The binder covers a surface of the small peptidoglycan-associated lipoprotein from Halobacillus made up of a helix bearing tyrosines, a valine-rich strand and neighbouring loops with several acidic residues. The binder is a nanobody, and numbering is sequential along each chain. Every structure and outcome here is computed rather than measured, with each variant judged at its predicted interface.

Target sequence: MKKTYFWYVLVLLFILTGCTSGQQSLPLPERDGDFHFQAFVEEVPKEGEADPEYERMYDLVAKMQANEAIDLTQVDVQVKKEAPIQAHGEEIVRFPTYLVLDREGIVLKTTKLDEIEEFIDHAGTKD

Starting design: EVQLVESGGGLVKPGGSLRLSCAASGFKFGLYSMAWFRQAPGKEREFVSAILMNGNTEYADSVKGRFTISRDNAKNSLYLQMNSLRAEDTAVYYCAAFLFNNAELIRGGHGVWGQGTLVTVSS

Modelled complex:
């Protein structure tokens, strides 16, 4: 399998050219059928603070990884920064914003966890 | 549902050793950063150690050189080897899981927590 060597070659070319610096989001998955989940939040609640949205996000990540139709291979949560956040050609201007990524790009961009849950519930039913 | 269950706590003399374990269920363990916290009676919960998704480790200054954090993703388990124990290490120790790959956010962030295991260091 030459996928690993291809990936190394791409990384080396970027390092040598220096033209890809400044990416602020998870890379896209390498394989068809793999998904990454990324959240951008205004702030992380302190332990003991009630934040039902943030807690539900954790529950939905667990639900996503339990779904056999979704091979969730990477997750990340980033906090709003002073500099603008760019993710796969999109500027992130609302918080929270949630992304589901596949090999081809953004599958879902939303500010609503209900839409993430819908994605999970309907995964694998579009045959 | 994510669940964390700590074990391995007990009574030990100063200078002794204990190994804490945390068994995780209901999630893909490798997607999470893991940490140990502790809370002594009458005190706020404090950070002890973390092992991030990428394998990087962090330690509170008070435990560096005495405690070693490790994880086994195949067994969905987190460990804390505690050596050269002191009376001030007496606390309930908690296992926690976080979606952050950043130790500073782990120190203050909301995660998923276990019930705790008591460690008593006493003559």
């Amino acid at each position: 399998m030459k996928k690993t060597y291809f990936w190394y070659v791409l990384v080396l070319l970027f390092i040598l050219t220096g033209c890809t610096s400044g990416q602020q989001s998870l890379p896209l998955p390498e394989r068809d059928g793999d998904f990454h989940f990324q959240a951008f939040v205004e702030e992380v609640p302190k332990e003991g603070e009630a934040d039902p949205e943030y807690e539900r996000m954790y529950d939905l990540v667990a639900k996503m990884q339990a779904n056999e139709a979704i091979d969730l291979t990477q997750v990340d949560v980033q906090v709003k920064k002073e500099a603008p956040i760019q993710a796969h050609g999109e500027e992130i201007v609302r918080f929270p914003t949630y992304l589901v990524l596949d090999r081809e790009g953004i599958v879902l961009k939303t500010t609503k966890l209900d839409e993430i849950e819908e994605f999970i519930d309907h995964a694998g039913t579009k045959d | 549902e994510v669940q964390l269950v700590e074990s391995g706590g007990g009574l030990v003399k100063p200078g002794g050793s204990l190994r804490l374990s945390c068994a995780a269920s209901g999630f893909k363990f490798g997607l999470y950063s893991m940490a140990w916290f502790r809370q002594a009676p009458g005190k706020e919960r404090e950070f002890v150690s973390a092992i991030l998704m990428n394998g990087n480790t962090e330690y509170a200054d008070s435990v560096k050189g005495r405690f070693t954090i490790s994880r086994d993703n195949a067994k969905n388990s987190l460990y804390l080897q505690m050596n050269s124990l002191r009376a001030e290490d007496t606390a309930v120790y908690y296992c926690a899981a976080f979606l952050f790959n950043n130790a500073e956010l782990i120190r203050g962030g909301h995660g998923v927590w276990g019930q705790g295991t008591l460690v008593t260091v006493s003559s």

On the target, the helix presents Tyr54, Tyr58, Val61 and Gln65, the strand presents Gln74 through Val79, and the loops supply residues including Val44, Pro45, Glu47 and Asp71. Each variant is made from the best design so far, initially the starting design, and compared with it.

Problem. Binder Lys28, in CDR1, forms a salt bridge with target Asp71 and hydrogen bonds with Gln65 and the Leu72 backbone. Binder Leu99, in CDR3, sits against target Tyr58, Val61, Val75 and Val77. Is Lys28 to Asn with Leu99 to Phe a gain, a loss or neutral for predicted binding?

Solution. A large loss, and neither substitution is kept. The variant cannot be placed reliably on the target. Losing the charge or crowding the hydrophobic patch could be responsible, but their effects cannot be separated.

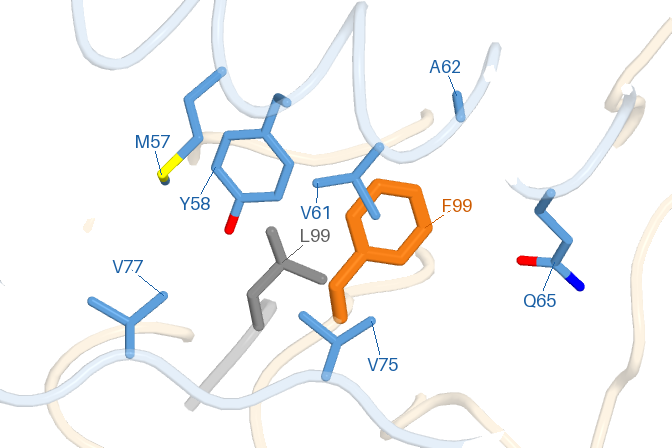
Binder Leu99 to Phe near target Tyr58, Val61, Val75 and Val77, with the old side chain gray, the new one orange and target residues blue. Here and below, any dashes link polar atoms that lie close in one sampled model; the text follows the consensus of the predictions, so the two can differ.

Problem. Binder Asn101, in CDR3, has no steady target contact. Is Asn101 to Ser predicted to be affinity-enhancing, affinity-reducing or neutral?

Solution. About neutral, so the starting design stands. Serine hydrogen-bonds to target Asp76 through side chain and backbone, while binder Arg45 loses its salt bridge to target Glu47. The changes may offset each other.

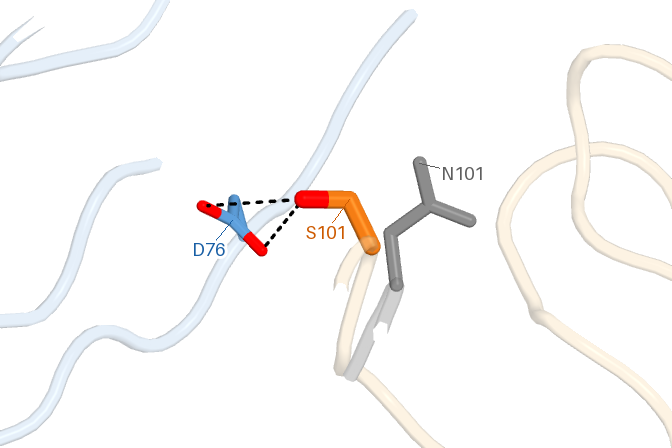
Binder Asn101 to Ser beside target Asp76.

Problem. Binder Phe100, in CDR3, rests against target Val44, Tyr54 and Val77. Does Phe100 to Trp give a tighter or a looser predicted binder?

Solution. Much looser, and it is set aside. No dependable binding arrangement emerges. The larger indole ring may not fit between these target residues.

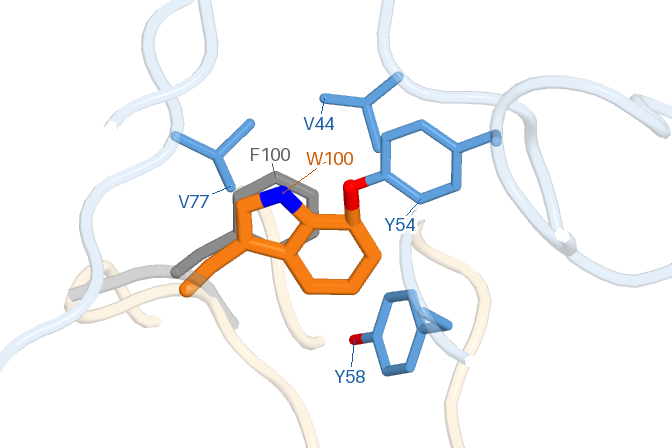
Binder Phe100 to Trp among target Val44, Tyr54, Tyr58 and Val77.

Problem. Binder Leu31, in CDR1, lies against target Gln65, Leu72, Thr73 and Gln74. Would dropping the Leu31 to Trp variant mean missing a better predicted binder?

Solution. No, predicted binding declines, and it is dropped. Its position on the target is uncertain. A broad, rigid ring may be a poor match for a site that holds a branched aliphatic chain.

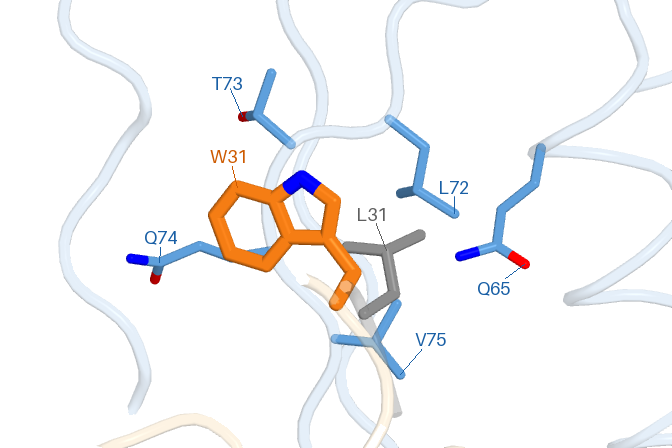
Binder Leu31 to Trp near target Gln65 and Leu72 through Val75.

Problem. Leu31 to Tyr places a phenol ring at the same binder position, between target Gln65 and the start of the strand. Would you expect it to destabilise the complex?

Solution. Yes, the complex is predicted to be strongly destabilised, and leucine stays. The new contacts cannot be read with confidence, but a hydroxyl apparently does not make a ring acceptable here.

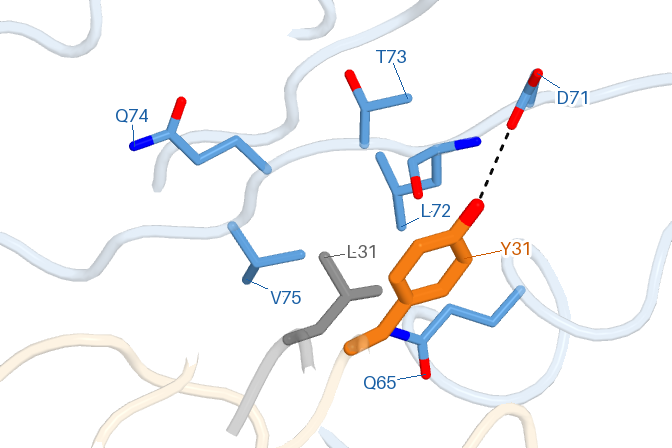
Binder Leu31 to Tyr near target Gln65 and Asp71 through Val75.

Problem. Binder Gly109, in CDR3, only grazes target Val44, Pro45 and Glu47. Is Gly109 to Lys a gain, a loss or neutral for modelled binding?

Solution. A loss, so glycine is retained. Lysine could in principle pair with target Glu47, but no reliable structure supports that. The binder loop may need glycine's small size or backbone freedom.

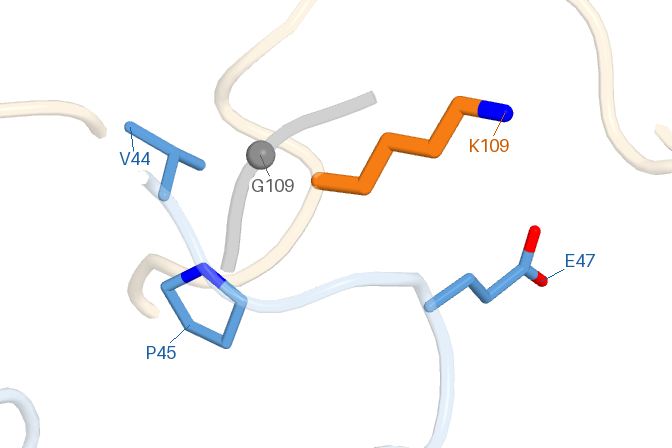
Binder Gly109 to Lys beside target Val44, Pro45 and Glu47.

Problem. Binder Leu99 spans the target's helix and strand, and its backbone hydrogen-bonds to target Tyr58. Is Leu99 to Lys expected to enhance affinity, reduce it or leave it unchanged?

Solution. Predicted affinity falls sharply, and the variant is discarded. It has no well-defined placement. Burying a charge among valines and an aromatic ring is probably costly.

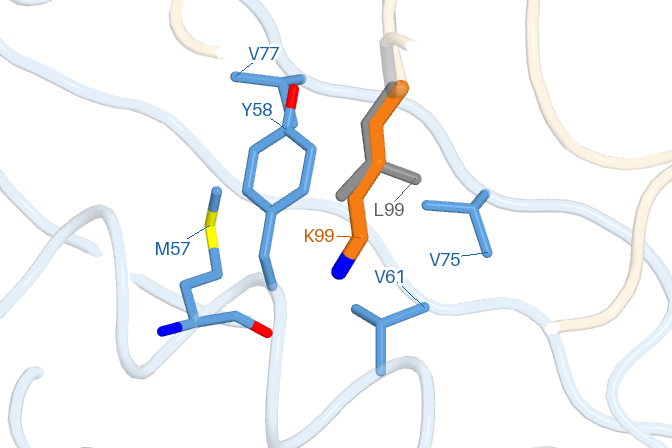
Binder Leu99 to Lys, laid onto the earlier design's pose, near target Tyr58, Val61, Val75 and Val77.

Problem. Leu31 to Phe replaces the binder leucine beside target Gln65 and Leu72 with a purely hydrophobic ring. Is predicted binding tighter or looser than for the best design so far?

Solution. Far looser, with no trustworthy bound structure, so leucine remains. All three aromatic replacements fare poorly, which suggests a shape mismatch. Size alone does not explain it, since tryptophan does the least harm.

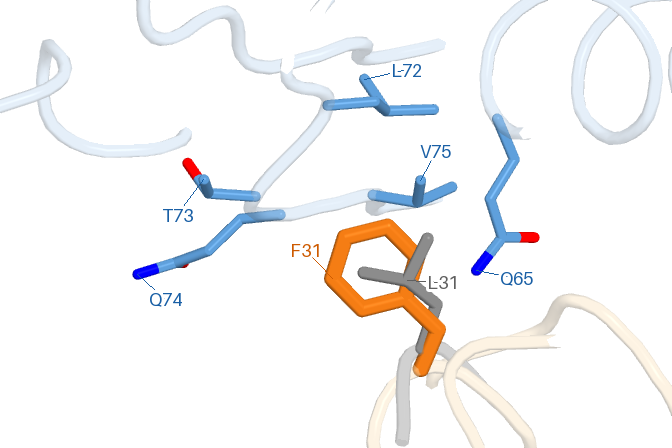
Binder Leu31 to Phe near target Gln65 and Leu72 through Val75.

Problem. Binder Phe98, in CDR3, makes only glancing contact with target Tyr58. Would leaving out Phe98 to Val sacrifice a better predicted binder?

Solution. No, computed binding weakens, and it is left out. The variant's placement is unresolved, and so small an original contact does not explain the loss. Phenylalanine may help support the shape of CDR3.

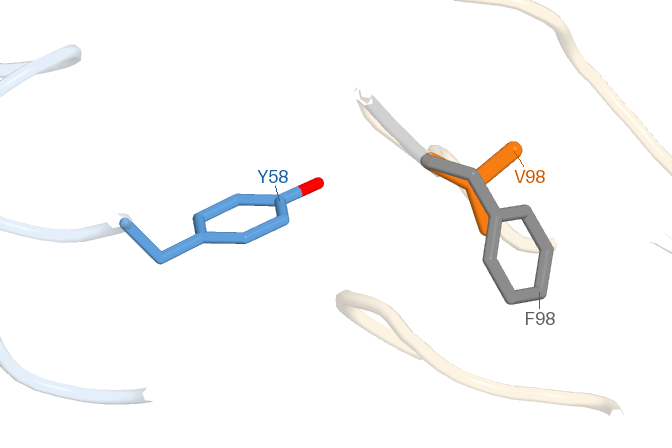
Binder Phe98 to Val beside target Tyr58.

Problem. Phe100 to His puts a smaller, polar ring where the binder meets target Val44, Tyr54 and Val77. Would you expect a less stable complex?

Solution. No, it is predicted to be much more stable, and this becomes the best design so far. Histidine stays against target Tyr54 and Val77 and adds hydrogen bonds to Tyr54 and the Val77 backbone. These probably outweigh the lost Val44 contact and the separation of binder framework Trp113 from target Glu47.

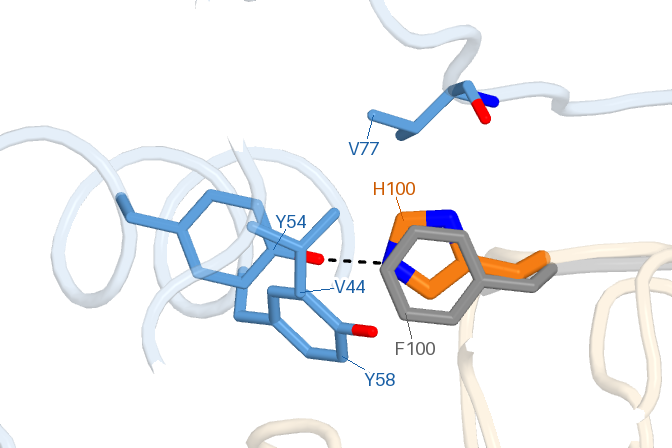
Binder Phe100 to His among target Val44, Tyr54, Tyr58 and Val77.

Problem. Binder Phe27, in CDR1, leans on target Gln65. Is Phe27 to Thr a gain, a loss or neutral for predicted binding?

Solution. A loss, and it is not kept. Threonine hydrogen-bonds to target Gln65, but binder Tyr32 loses its own bond to that residue. Binder Leu99 also stops packing against target Val77, and binder His100 loses its bond to target Tyr54. The phenyl ring may help position the binding loops.

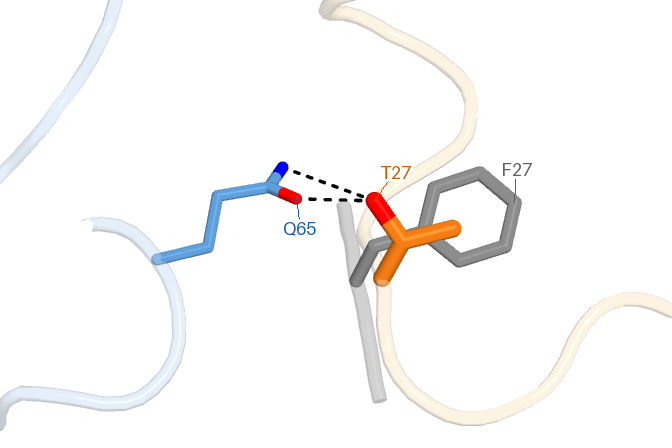
Binder Phe27 to Thr beside target Gln65.

Problem. Binder Leu31 now touches target Gln65 and Leu72 through Val75, while its neighbour Tyr32 hydrogen-bonds to target Gln65. Is Leu31 to Asp with Tyr32 to Phe predicted to be affinity-enhancing, affinity-reducing or neutral?

Solution. Strongly affinity-reducing in the prediction, so both are discarded. No convincing complex is obtained. Aspartate brings charge into a packed site and phenylalanine lacks the hydrogen-bonding hydroxyl, so either could contribute.

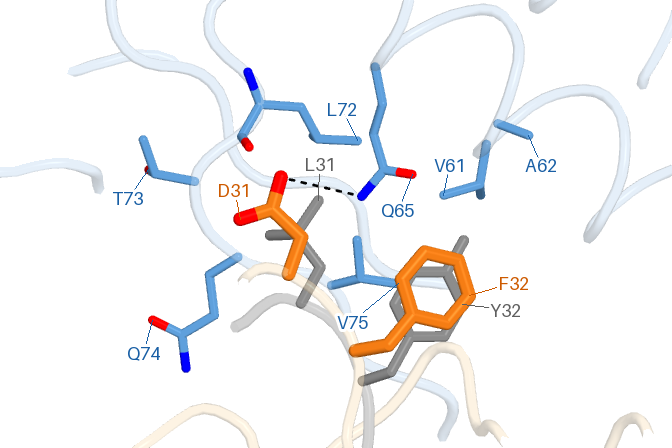
Binder Leu31 to Asp and Tyr32 to Phe near target Val61, Gln65 and Leu72 through Val75.

Problem. Binder Met53, in CDR2, just brushes target Val75, and binder His100 packs and hydrogen-bonds with target Tyr54 and Val77. Does Met53 to Gln with His100 to Thr tighten or loosen predicted binding?

Solution. Predicted binding tightens, and both are carried forward. Glutamine hydrogen-bonds to the target's Val75 backbone, while threonine keeps the packing and backbone bond at Val77 but gives up Tyr54. Elsewhere, binder Tyr32 gains packing against target Gln65, binder His110 rearranges around target Pro45 and Lys46, and binder Leu99 loses packing against target Val77. Bonding along the strand's backbone plausibly helps, though neither substitution can be credited alone.

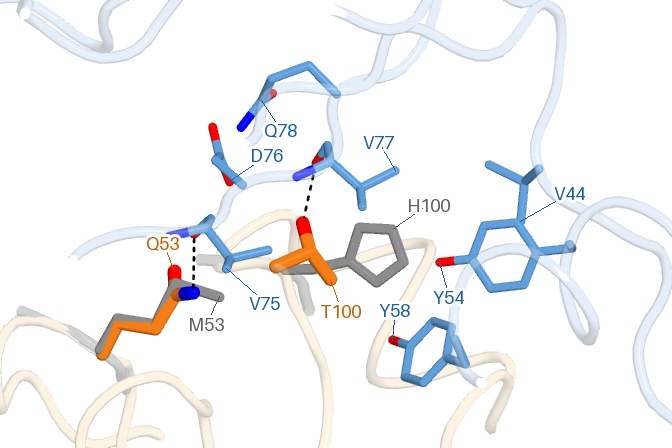
Binder His100 to Thr and Met53 to Gln near target Tyr54 and Val75 through Gln78.

Problem. Binder Tyr32 packs and hydrogen-bonds with target Gln65, and binder Glu104, in CDR3, touches target Val44. Would passing over Tyr32 to His with Glu104 to Asp mean missing a better predicted binder?

Solution. No, predicted binding declines steeply, and neither is adopted. The bound arrangement is uncertain. Both new side chains are shorter and either might fall short of its partner.

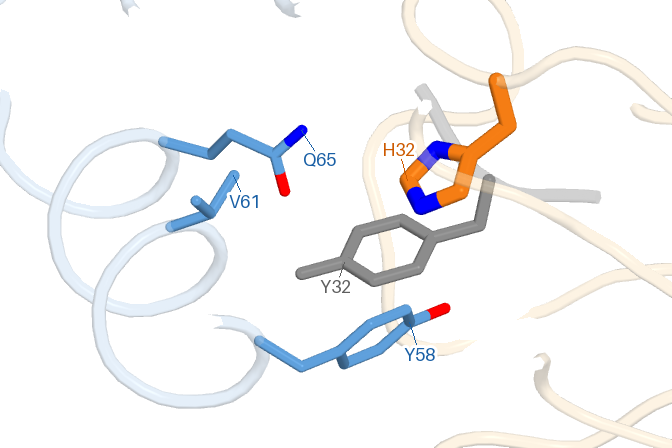
Binder Tyr32 to His near target Tyr58, Val61 and Gln65.

Problem. Binder Leu105, in CDR3, nestles among target Val44, Tyr54, Val77 and Val79. Would you expect Leu105 to Phe to destabilise the complex?

Solution. Yes, the predicted destabilisation is large, and leucine stays. Phenylalanine keeps those partners and also reaches target Val41 and Pro45, while binder Tyr32 loses packing against target Gln65. The contacts do not explain so large a loss, though the ring may strain the fit.

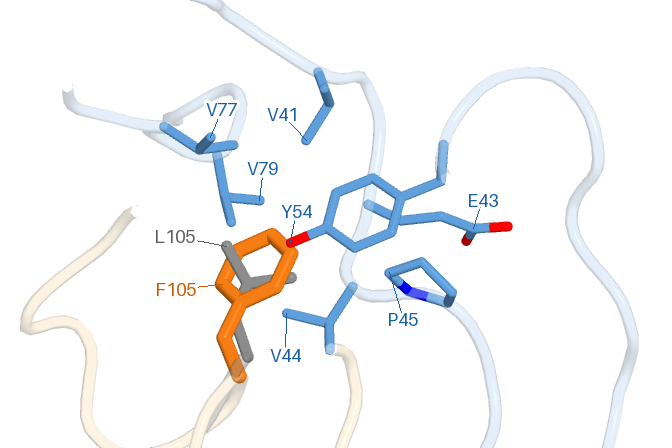
Binder Leu105 to Phe among target Val41, Val44, Pro45, Tyr54, Val77 and Val79.

Problem. In the best design so far, binder Asn101 hydrogen-bonds to target Gln78. In this setting, is Asn101 to Ser a gain, a loss or neutral for predicted binding?

Solution. A gain, and it is carried forward. Serine keeps a bond to target Gln78 and engages Asp76 through side chain and backbone. Binder Leu105 gains contact with target Gln78, binder His110 trades a bond to the target backbone at Pro45 for one at Glu49, and binder Tyr32 loses packing against target Gln65. The same substitution is about neutral in the starting design, so its value appears to depend on the changes at binder positions 53 and 100, singly or together.

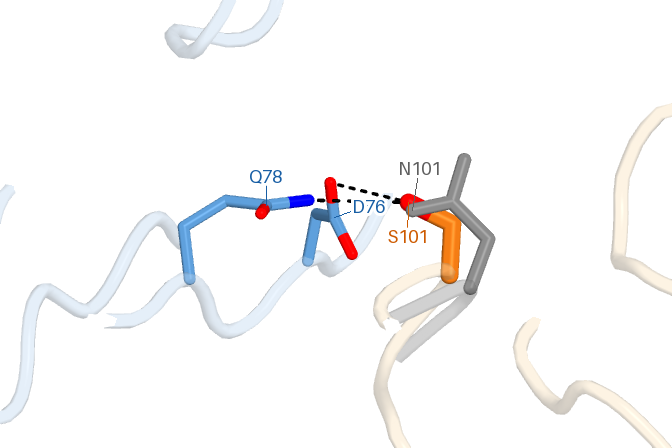
Binder Asn101 to Ser beside target Asp76 and Gln78.

Problem. Binder Leu99 sits against target Tyr58, Val61 and Val75, with backbone hydrogen bonds to Tyr58 and Val77. Binder Asn102, also in CDR3, skims target Val77 through Val79. Is Leu99 to Asp with Asn102 to His expected to enhance affinity, reduce it or be neutral?

Solution. Predicted affinity is greatly reduced, and the pair is rejected. No reliable placement is found. As with lysine at binder position 99, charge in the hydrophobic patch is a plausible cause, although the histidine may contribute.

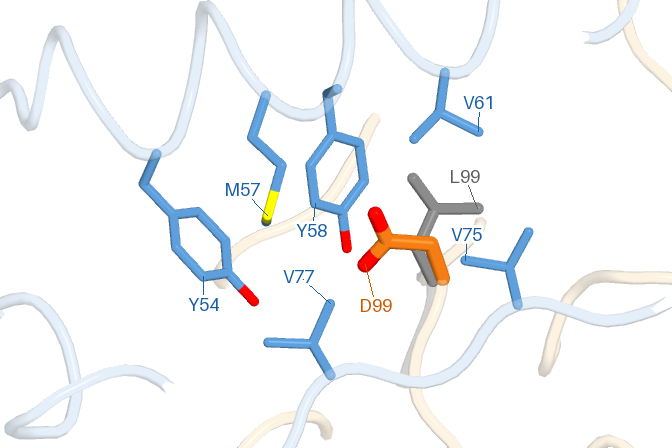
Binder Leu99 to Asp, laid onto the earlier design's pose, near target Tyr58, Val61, Val75 and Val77.

Problem. Binder Leu105 contacts target Val44, Tyr54 and Val77 through Val79. Binder His110, in CDR3, rests on target Pro45 and Tyr54 and hydrogen-bonds to Tyr58 and the Lys46 and Glu49 backbones. Is Leu105 to Tyr with His110 to Arg a tighter or a looser predicted binder?

Solution. Much looser, and neither is kept. Arginine retains the packing and forms a salt bridge with target Glu55, and binder Trp113 regains contact with target Glu47. However, arginine bonds to the target's Pro45 backbone while losing Lys46 and Tyr58, and tyrosine touches only target Val44 and Val79. Given the phenylalanine result, a ring at binder position 105 is a likely liability, but arginine's share is unknown.

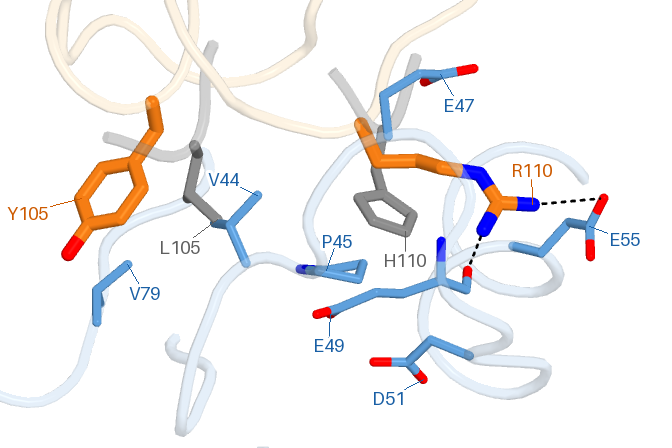
Binder His110 to Arg and Leu105 to Tyr near target Val44, Pro45, Glu49, Glu55 and Val79.

The best design overall carries Met53 to Gln, Phe100 to Thr and Asn101 to Ser. It is predicted to bind far better than the start, with a confidently modelled interface.

Final design: EVQLVESGGGLVKPGGSLRLSCAASGFKFGLYSMAWFRQAPGKEREFVSAILQNGNTEYADSVKGRFTISRDNAKNSLYLQMNSLRAEDTAVYYCAAFLTSNAELIRGGHGVWGQGTLVTVSS

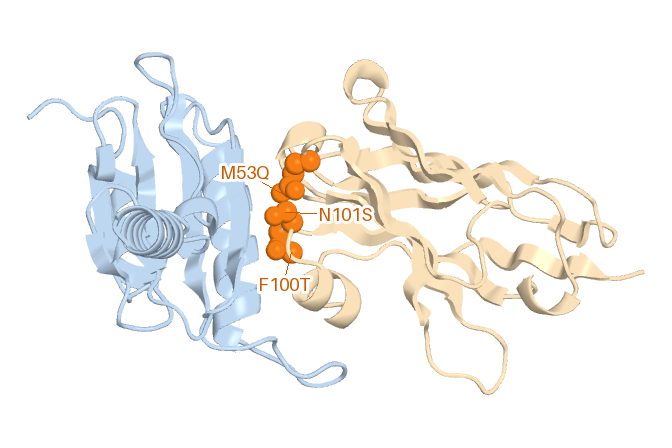
The whole final complex, with the target pale blue, the binder pale orange and side chains that differ from the start as orange spheres.

The predictions favor a binder that combines aliphatic packing with hydrogen bonds along the target's strand. Binder Leu31 sits between target Gln65 and the start of the strand, binder Leu99 covers target Tyr58, Val61 and Val75, and binder Leu105 meets target Val44, Tyr54 and Val77 through Val79. Neutral polar side chains suit the positions alongside: binder Gln53 and Thr100 bond to the target backbone at Val75 and Val77, and in their company binder Ser101 engages target Asp76 and Gln78. Histidine also serves well at binder position 100.

Around this core, the predictions favor keeping binder Phe27, Lys28 and Tyr32 near target Gln65, and binder His110 against the target's Pro45 loop, although of these only Phe27 is varied alone. They disfavor aromatic rings at binder positions 31 and 105, tryptophan at 100 and charge at 99. Binder Phe98 and Gly109 are also best retained, since the replacements tried lower predicted binding even though the original residues hardly meet the target.